# Fitting a minibinder to a tetratricopeptide repeat protein

A phenylalanine sits in the middle of this site, on a helix that carries arginines toward one end and isoleucines toward the other. It belongs to our target, a tetratricopeptide repeat protein from Nostoc sp. Every structure and binding effect here was computed, not measured.

The target: MFKLRNVYRDLRQFTQATTFYQQCLEIEQQIGDRYSSASTYHESGRVAQDLQEFEEARRNYQQALAIKIEFDDRYSSASTYHGLGTLAEAEENYAEARVHLQTALKIYVEYKDEYWGAIAREALERLPE

The starting binder, two helices joined by an acidic loop: EREAVRAALDVLKELHKYLLYVAENDDDDDDSDEIDAFFDEFNDKADDALEAIREEEQRDRER

Co-folded model of the target and the binder:
Amino acid sequence: MFKLRNVYRDLRQFTQATTFYQQCLEIEQQIGDRYSSASTYHESGRVAQDLQEFEEARRNYQQALAIKIEFDDRYSSASTYHGLGTLAEAEENYAEARVHLQTALKIYVEYKDEYWGAIAREALERLPE
Amino acid sequence: EREAVRAALDVLKELHKYLLYVAENDDDDDDSDEIDAFFDEFNDKADDALEAIREEEQRDRER
């Protein structure tokens, strides 16, 4: 049985998570831990996507990706490409979604990650065309 | 020191990630008031922990 109360609780929790991750970023900047901020940007993007704030989600994912590339963390970048792919899919930008999901799948196959590779493949298969 | 701050922040971020997973997958038929209380307390404790981390980082910078 579905309740509106659980919808409000989830929205409040997502809003609190946004504030929490922003505070994490401030600390990471103060201590000079740029690499750790990539995961914080990535999670901020996921929360913004859950809140359907697609521009904010894109900015956060792109920042996370830039840092992961700067540190040559190819495997970690696959999850961020996957997030950008599902974000583009939600925006009905299917060409962009396909490019990002294919990039994620290629990396997961390269690292023999069968679990996340299967999830990326399923995401590609559900795209129109 | 800064390594301890990094480690504490990493643990806190992982715990918060699990809280979000729980929020996305909770069953709303039972114990909704208890689940609401748990989320509120967890968020309060997480905010307190983050503030303590900030205060420790500030103290370390002033040395």

Each mutant was made from the best design so far, which we call the reference, and compared with it.

## 1. D36->R

For the D36->R mutant, predicted affinity declined steeply. The binder's D36, on helix 2, had formed salt bridges with target R5 and R9, and the mutant had no reliable pose. Reversing the charge presumably turned attraction into repulsion.

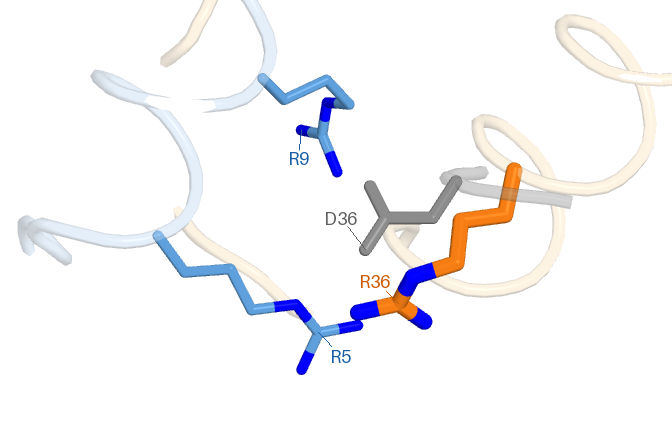
D36->R near target R5 and R9, overlaid on the earlier pose, with the old side chain gray, the new one orange and the target's residues blue. Only one of the repeated predictions is pictured each time, with dashes for its possible hydrogen bonds; the description keeps to bonds found in a majority of the models.

## 2. V5->I + N43->S

The V5->I + N43->S mutant was predicted to bind far worse. Binder V5 had rested on target I31, while binder N43 hydrogen-bonded to target Q13 and Q16. No convincing complex emerged. Isoleucine may have crowded its neighbor, or serine fallen short; the pair could not tell us which.

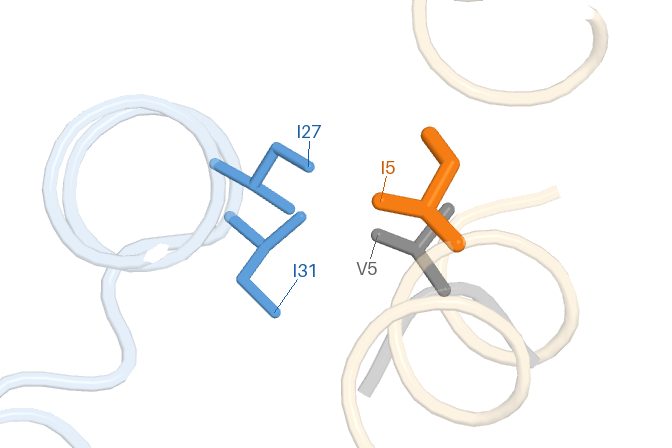
V5->I beside target I27 and I31.

## 3. R6->N

After R6->N, the binder showed a large loss in predicted affinity. Its R6, early in helix 1, had lain against target D33 in a salt bridge. Short, neutral asparagine cannot form that bridge, which may explain why the pose became uncertain.

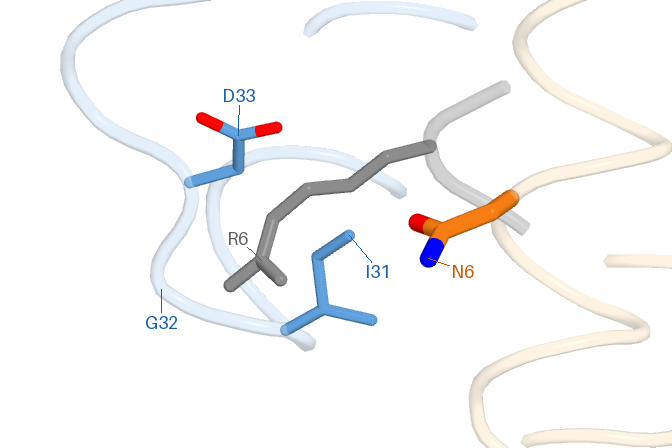
R6->N near target I31, G32 and D33.

## 4. H16->F + L50->Q

Relative to the reference, H16->F + L50->Q made the modelled interaction neither stronger nor weaker. The binder's new phenylalanine kept histidine's contacts with target A17 and F20 and added Y21. Its glutamine left target F20 and Q23, kept I27 and hydrogen-bonded to Q30. The pose shifted, and neither replacement was kept.

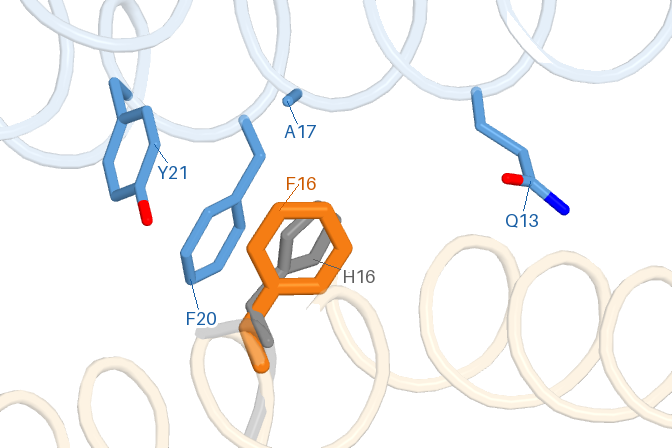
H16->F among target Q13, A17, F20 and Y21.

## 5. R2->K

For the R2->K mutant, computed affinity held steady. Binder R2 had leaned on target I31 and hydrogen-bonded to its backbone. Lysine kept only the packing, so that bond seemed dispensable. Arginine stayed.

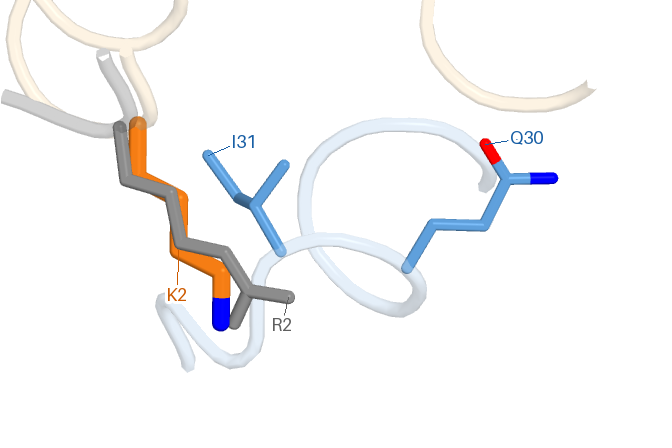
R2->K beside target Q30 and I31.

## 6. A23->K

The A23->K mutant was expected to bind much less well. Binder A23, on helix 1, had only grazed target D10 and Q13, yet with lysine no dependable pose was found. Perhaps the long, charged side chain lacked room, or was repelled by the target's nearby arginines.

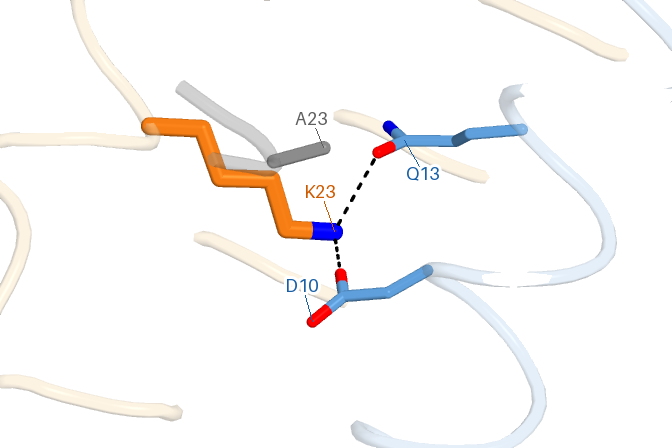
A23->K near target D10 and Q13.

## 7. R6->E + L20->V

After R6->E + L20->V, predicted affinity fell far below the reference, and the docking became unreliable. Glutamate put a like charge where binder R6 had paired with target D33. Valine shortened binder L20, which had covered target Q13, F14 and A17. Losing the arginine fitted mutant 3, but valine's share was unknown.

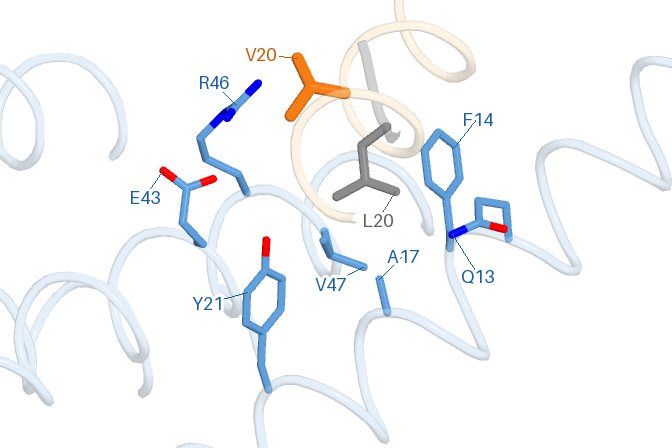
L20->V overlaid on the earlier pose, near target Q13, F14 and A17.

## 8. L19->E

Relative to the reference, L19->E made the predicted interaction far weaker. Binder L19 had touched only target Q13, but the mutant found no settled pose. One lost contact hardly explains that; partly burying a carboxylate may have been the greater cost.

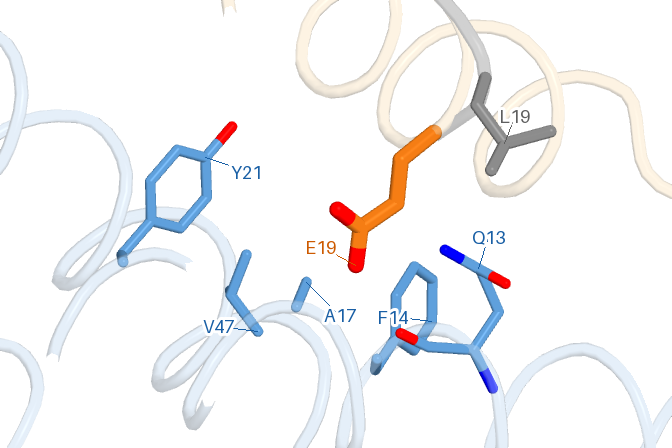
L19->E overlaid on the earlier pose, near target Q13, F14 and A17.

## 9. H16->F

For H16->F alone, modelled affinity was essentially unchanged. The binder's ring again added target Y21 to A17 and F20. Elsewhere, the binder gained a salt bridge to target R12 but lost one each to R5 and R9, possibly offsetting any benefit. The reference kept its histidine.

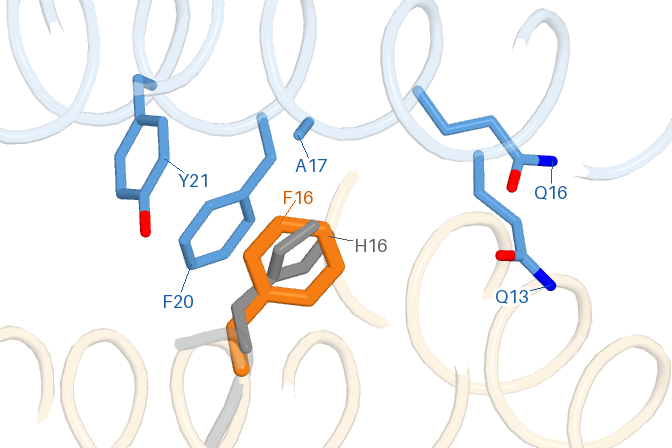
H16->F among target Q16, A17, F20 and Y21.

## 10. D26->N

The D26->N mutant was predicted to bind about equally. In the binder's loop, D26 had bridged to target R9 while sitting near the like charge of target D10. Asparagine merely brushed R9, so an attraction and a repulsion may have vanished together. It was not adopted.

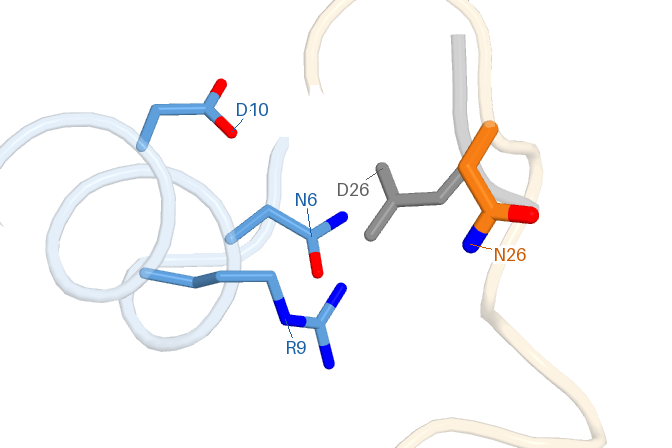
D26->N near target N6, R9 and D10.

## 11. K17->R

After K17->R, the binder showed a loss in computed affinity. Its K17 had lain against target E43, and arginine gave no trustworthy pose. The charge was unchanged, so perhaps the broader guanidinium group fitted poorly.

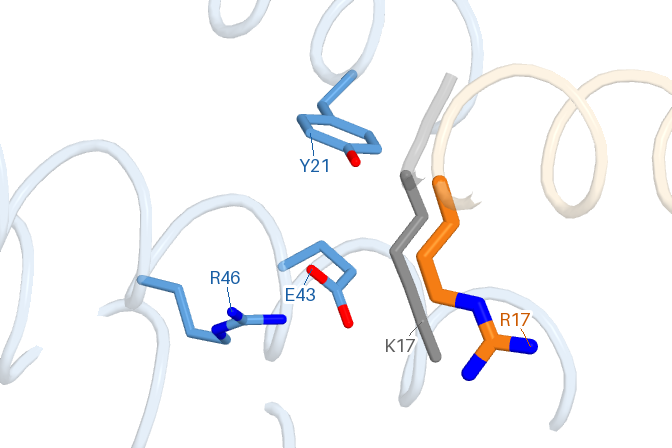
K17->R near target Y21, E43 and R46.

## 12. E57->A

Relative to the reference, E57->A made the predicted interaction stronger. Binder E57, late in helix 2, had pressed against the hydrophobic target I31, plausibly a poor place for a charge. Alanine only skimmed target Q30 and I31. Binder Q58 gained a hydrogen bond to target Q30, and binder K13 reached target F20. This mutant became the reference.

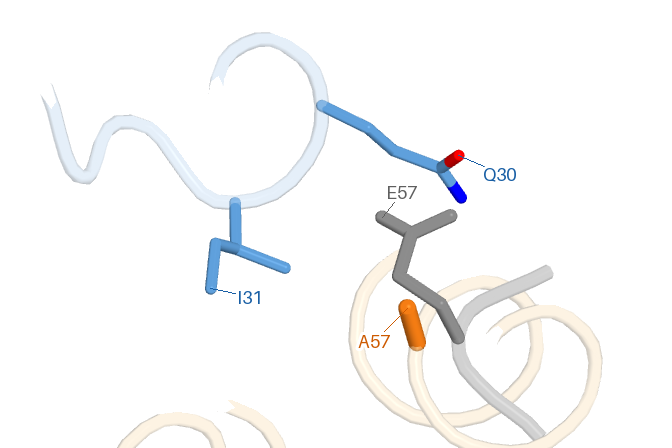
E57->A beside target Q30 and I31.

## 13. I35->W + L50->Q

For the I35->W + L50->Q mutant, predicted affinity declined. Binder I35 had rested on target R9, whereas tryptophan made no lasting contact. Glutamine at binder position 50 stayed on target F20 and Q23 and hydrogen-bonded to the F20 backbone, but lost I27. Either loss of packing could have mattered, and both replacements were dropped.

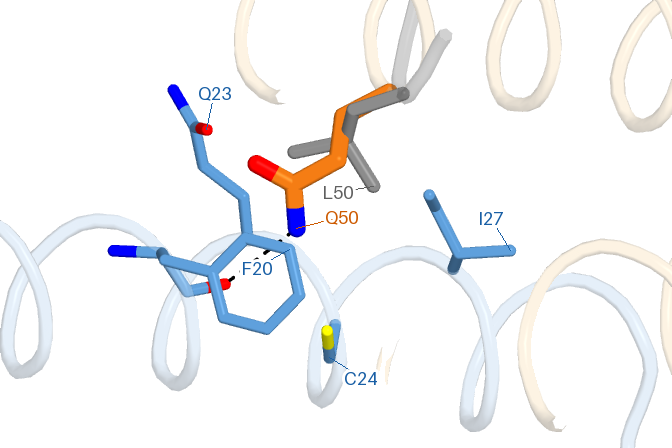
L50->Q among target F20, Q23, C24 and I27.

## 14. D40->Q + I53->L

The D40->Q + I53->L mutant was predicted to bind better. Binder position 40 traded a salt bridge with target R12 for a hydrogen bond to target Q16, while position 53 loosened its contact with target I27. Binder D36 took over R12, and binder D33 paired with target R9. That rearranged polar network may have helped, though neither replacement was tested alone. Both entered the reference.

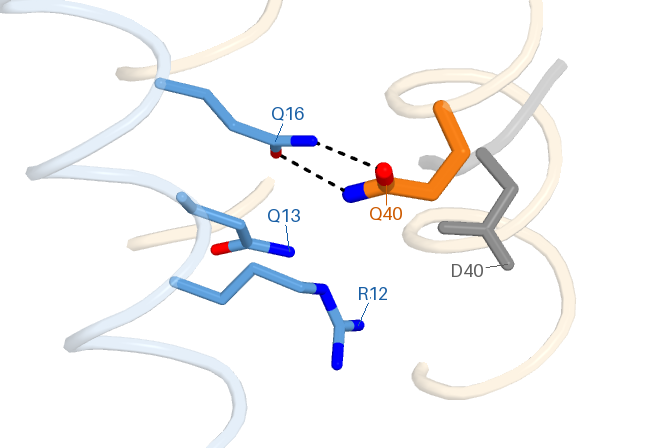
D40->Q near target R12, Q13 and Q16.

## 15. R54->L

After R54->L, computed affinity was on a par with the reference. Binder R54 had bridged to target E26 and lain on I27. Leucine packed against both, perhaps making up for the lost charge pair. Arginine was retained.

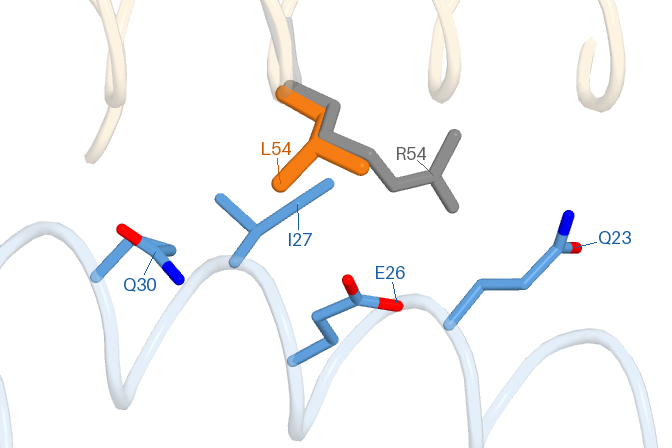
R54->L among target Q23, E26, I27 and Q30.

## 16. L20->Q + L50->R

Relative to the reference, L20->Q + L50->R made the modelled interaction much weaker, leaving no credible pose. Binder L20 had covered target Q13 and F14, and binder L50 target F20, Q23 and I27. Both replacements put polar groups on largely hydrophobic surface, so either could have been responsible.

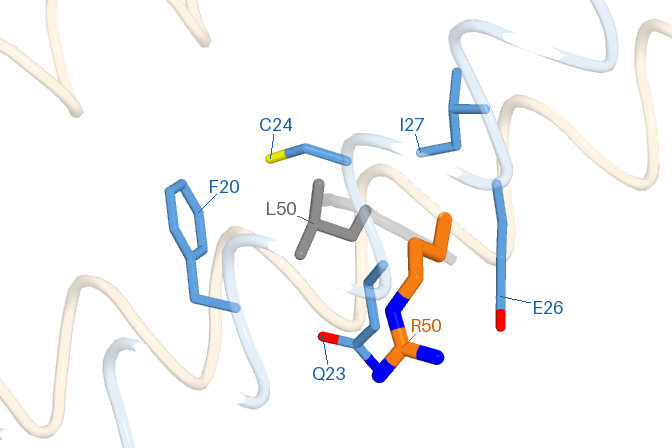
L50->R overlaid on the earlier pose, near target F20, Q23 and I27.

## 17. H16->F

For H16->F on this reference, predicted affinity improved. The binder's phenylalanine touched target A17 and F20, just as histidine had, so the contacts alone did not explain the gain. A less polar ring may suit that patch, but the same replacement had been neutral in mutant 9, so any advantage apparently depended on the intervening changes. It was carried forward.

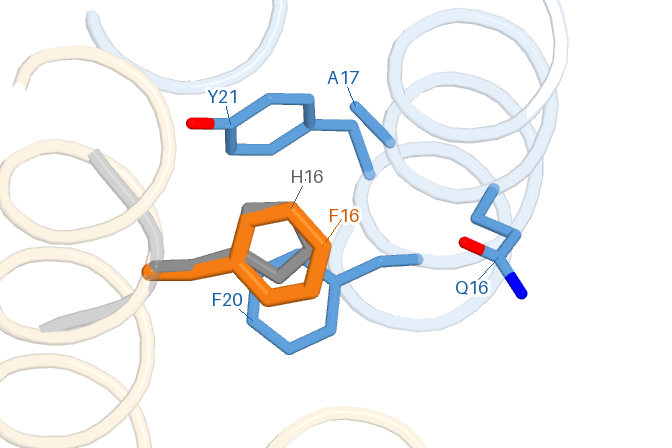
H16->F beside target Q16, A17, F20 and Y21.

## 18. D47->M

The D47->M mutant was expected to bind more tightly. Binder D47, on helix 2, had scarcely reached target Q23. Methionine packed against both Q23 and F20, and binder L50 gained target C24. A flexible, nonpolar side chain probably covered the aromatic ring as aspartate could not. This became the reference.

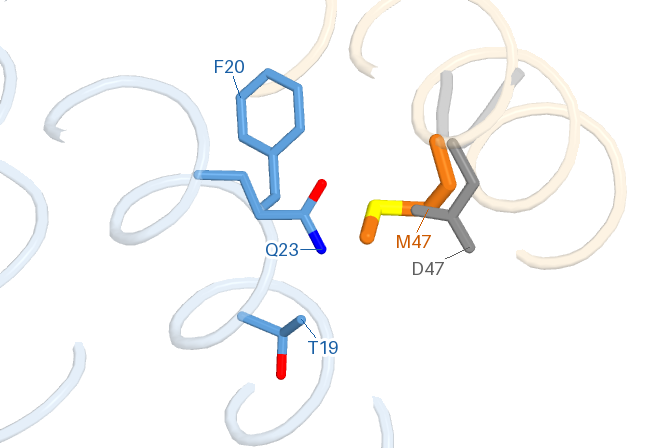
D47->M near target T19, F20 and Q23.

## 19. R54->L + Q58->R

After R54->L + Q58->R, the binder showed a large predicted loss of affinity. At binder position 54, leucine kept target I27 but gave up the salt bridge to E26 and a hydrogen bond to Q23. At position 58, arginine lost the bond to target Q30 and found no stable partner. R54->L had been neutral before, which cast suspicion on Q58->R, but the background had changed. Neither was kept.

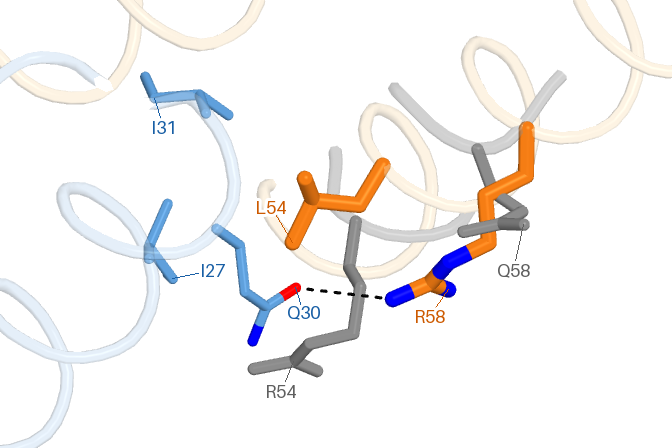
R54->L + Q58->R near target I27, Q30 and I31, with the old binder overlaid on the new pose.

## What this target wants

The best design was mutant 18, carrying H16->F + D40->Q + D47->M + I53->L + E57->A. It was predicted to bind far better than the start, with a confidently modelled interface.

Its sequence: EREAVRAALDVLKELFKYLLYVAENDDDDDDSDEIDAFFQEFNDKAMDALEALREEAQRDRER

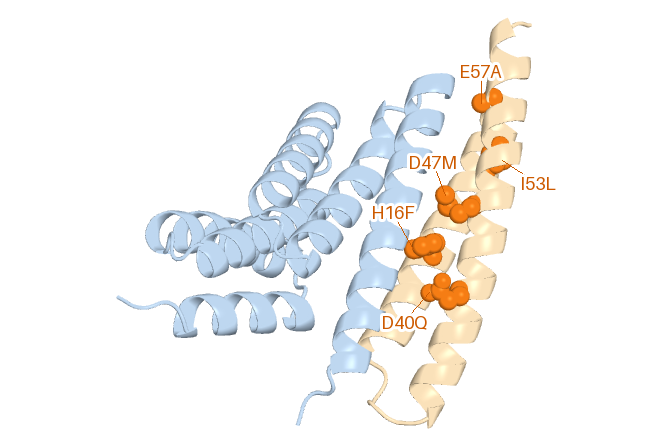
The final complex, with the target pale blue, the binder pale orange and side chains that differ from the start as orange spheres.

The predictions favored nonpolar cover for target F20, supplied by binder L12, F16, M47 and L50. Binder L9 and L20 extended that cover toward target I27 and F14. Near target I31, alanine at binder position 57 was preferred to glutamate.

Around this core, they favored matched polar partners: binder R6 for target D33, binder D36 for the target's arginines, and lysine at binder position 17 for target E43. Binder K13 tied together target E28, S36, S39 and T40, though it was never varied. Binder Q40, N43 and Q58 met the target's glutamines.

The predictions argued against removing the positive charge at binder position 6, reversing the charge at 36, or introducing glutamate at 19, lysine at 23 or arginine at 17. Polar replacements at 20 and 50 never improved a mutant, but were only tried in pairs. Binder positions 2, 26 and 54 each tolerated a single replacement, although position 16 showed that such verdicts can change with the rest of the design.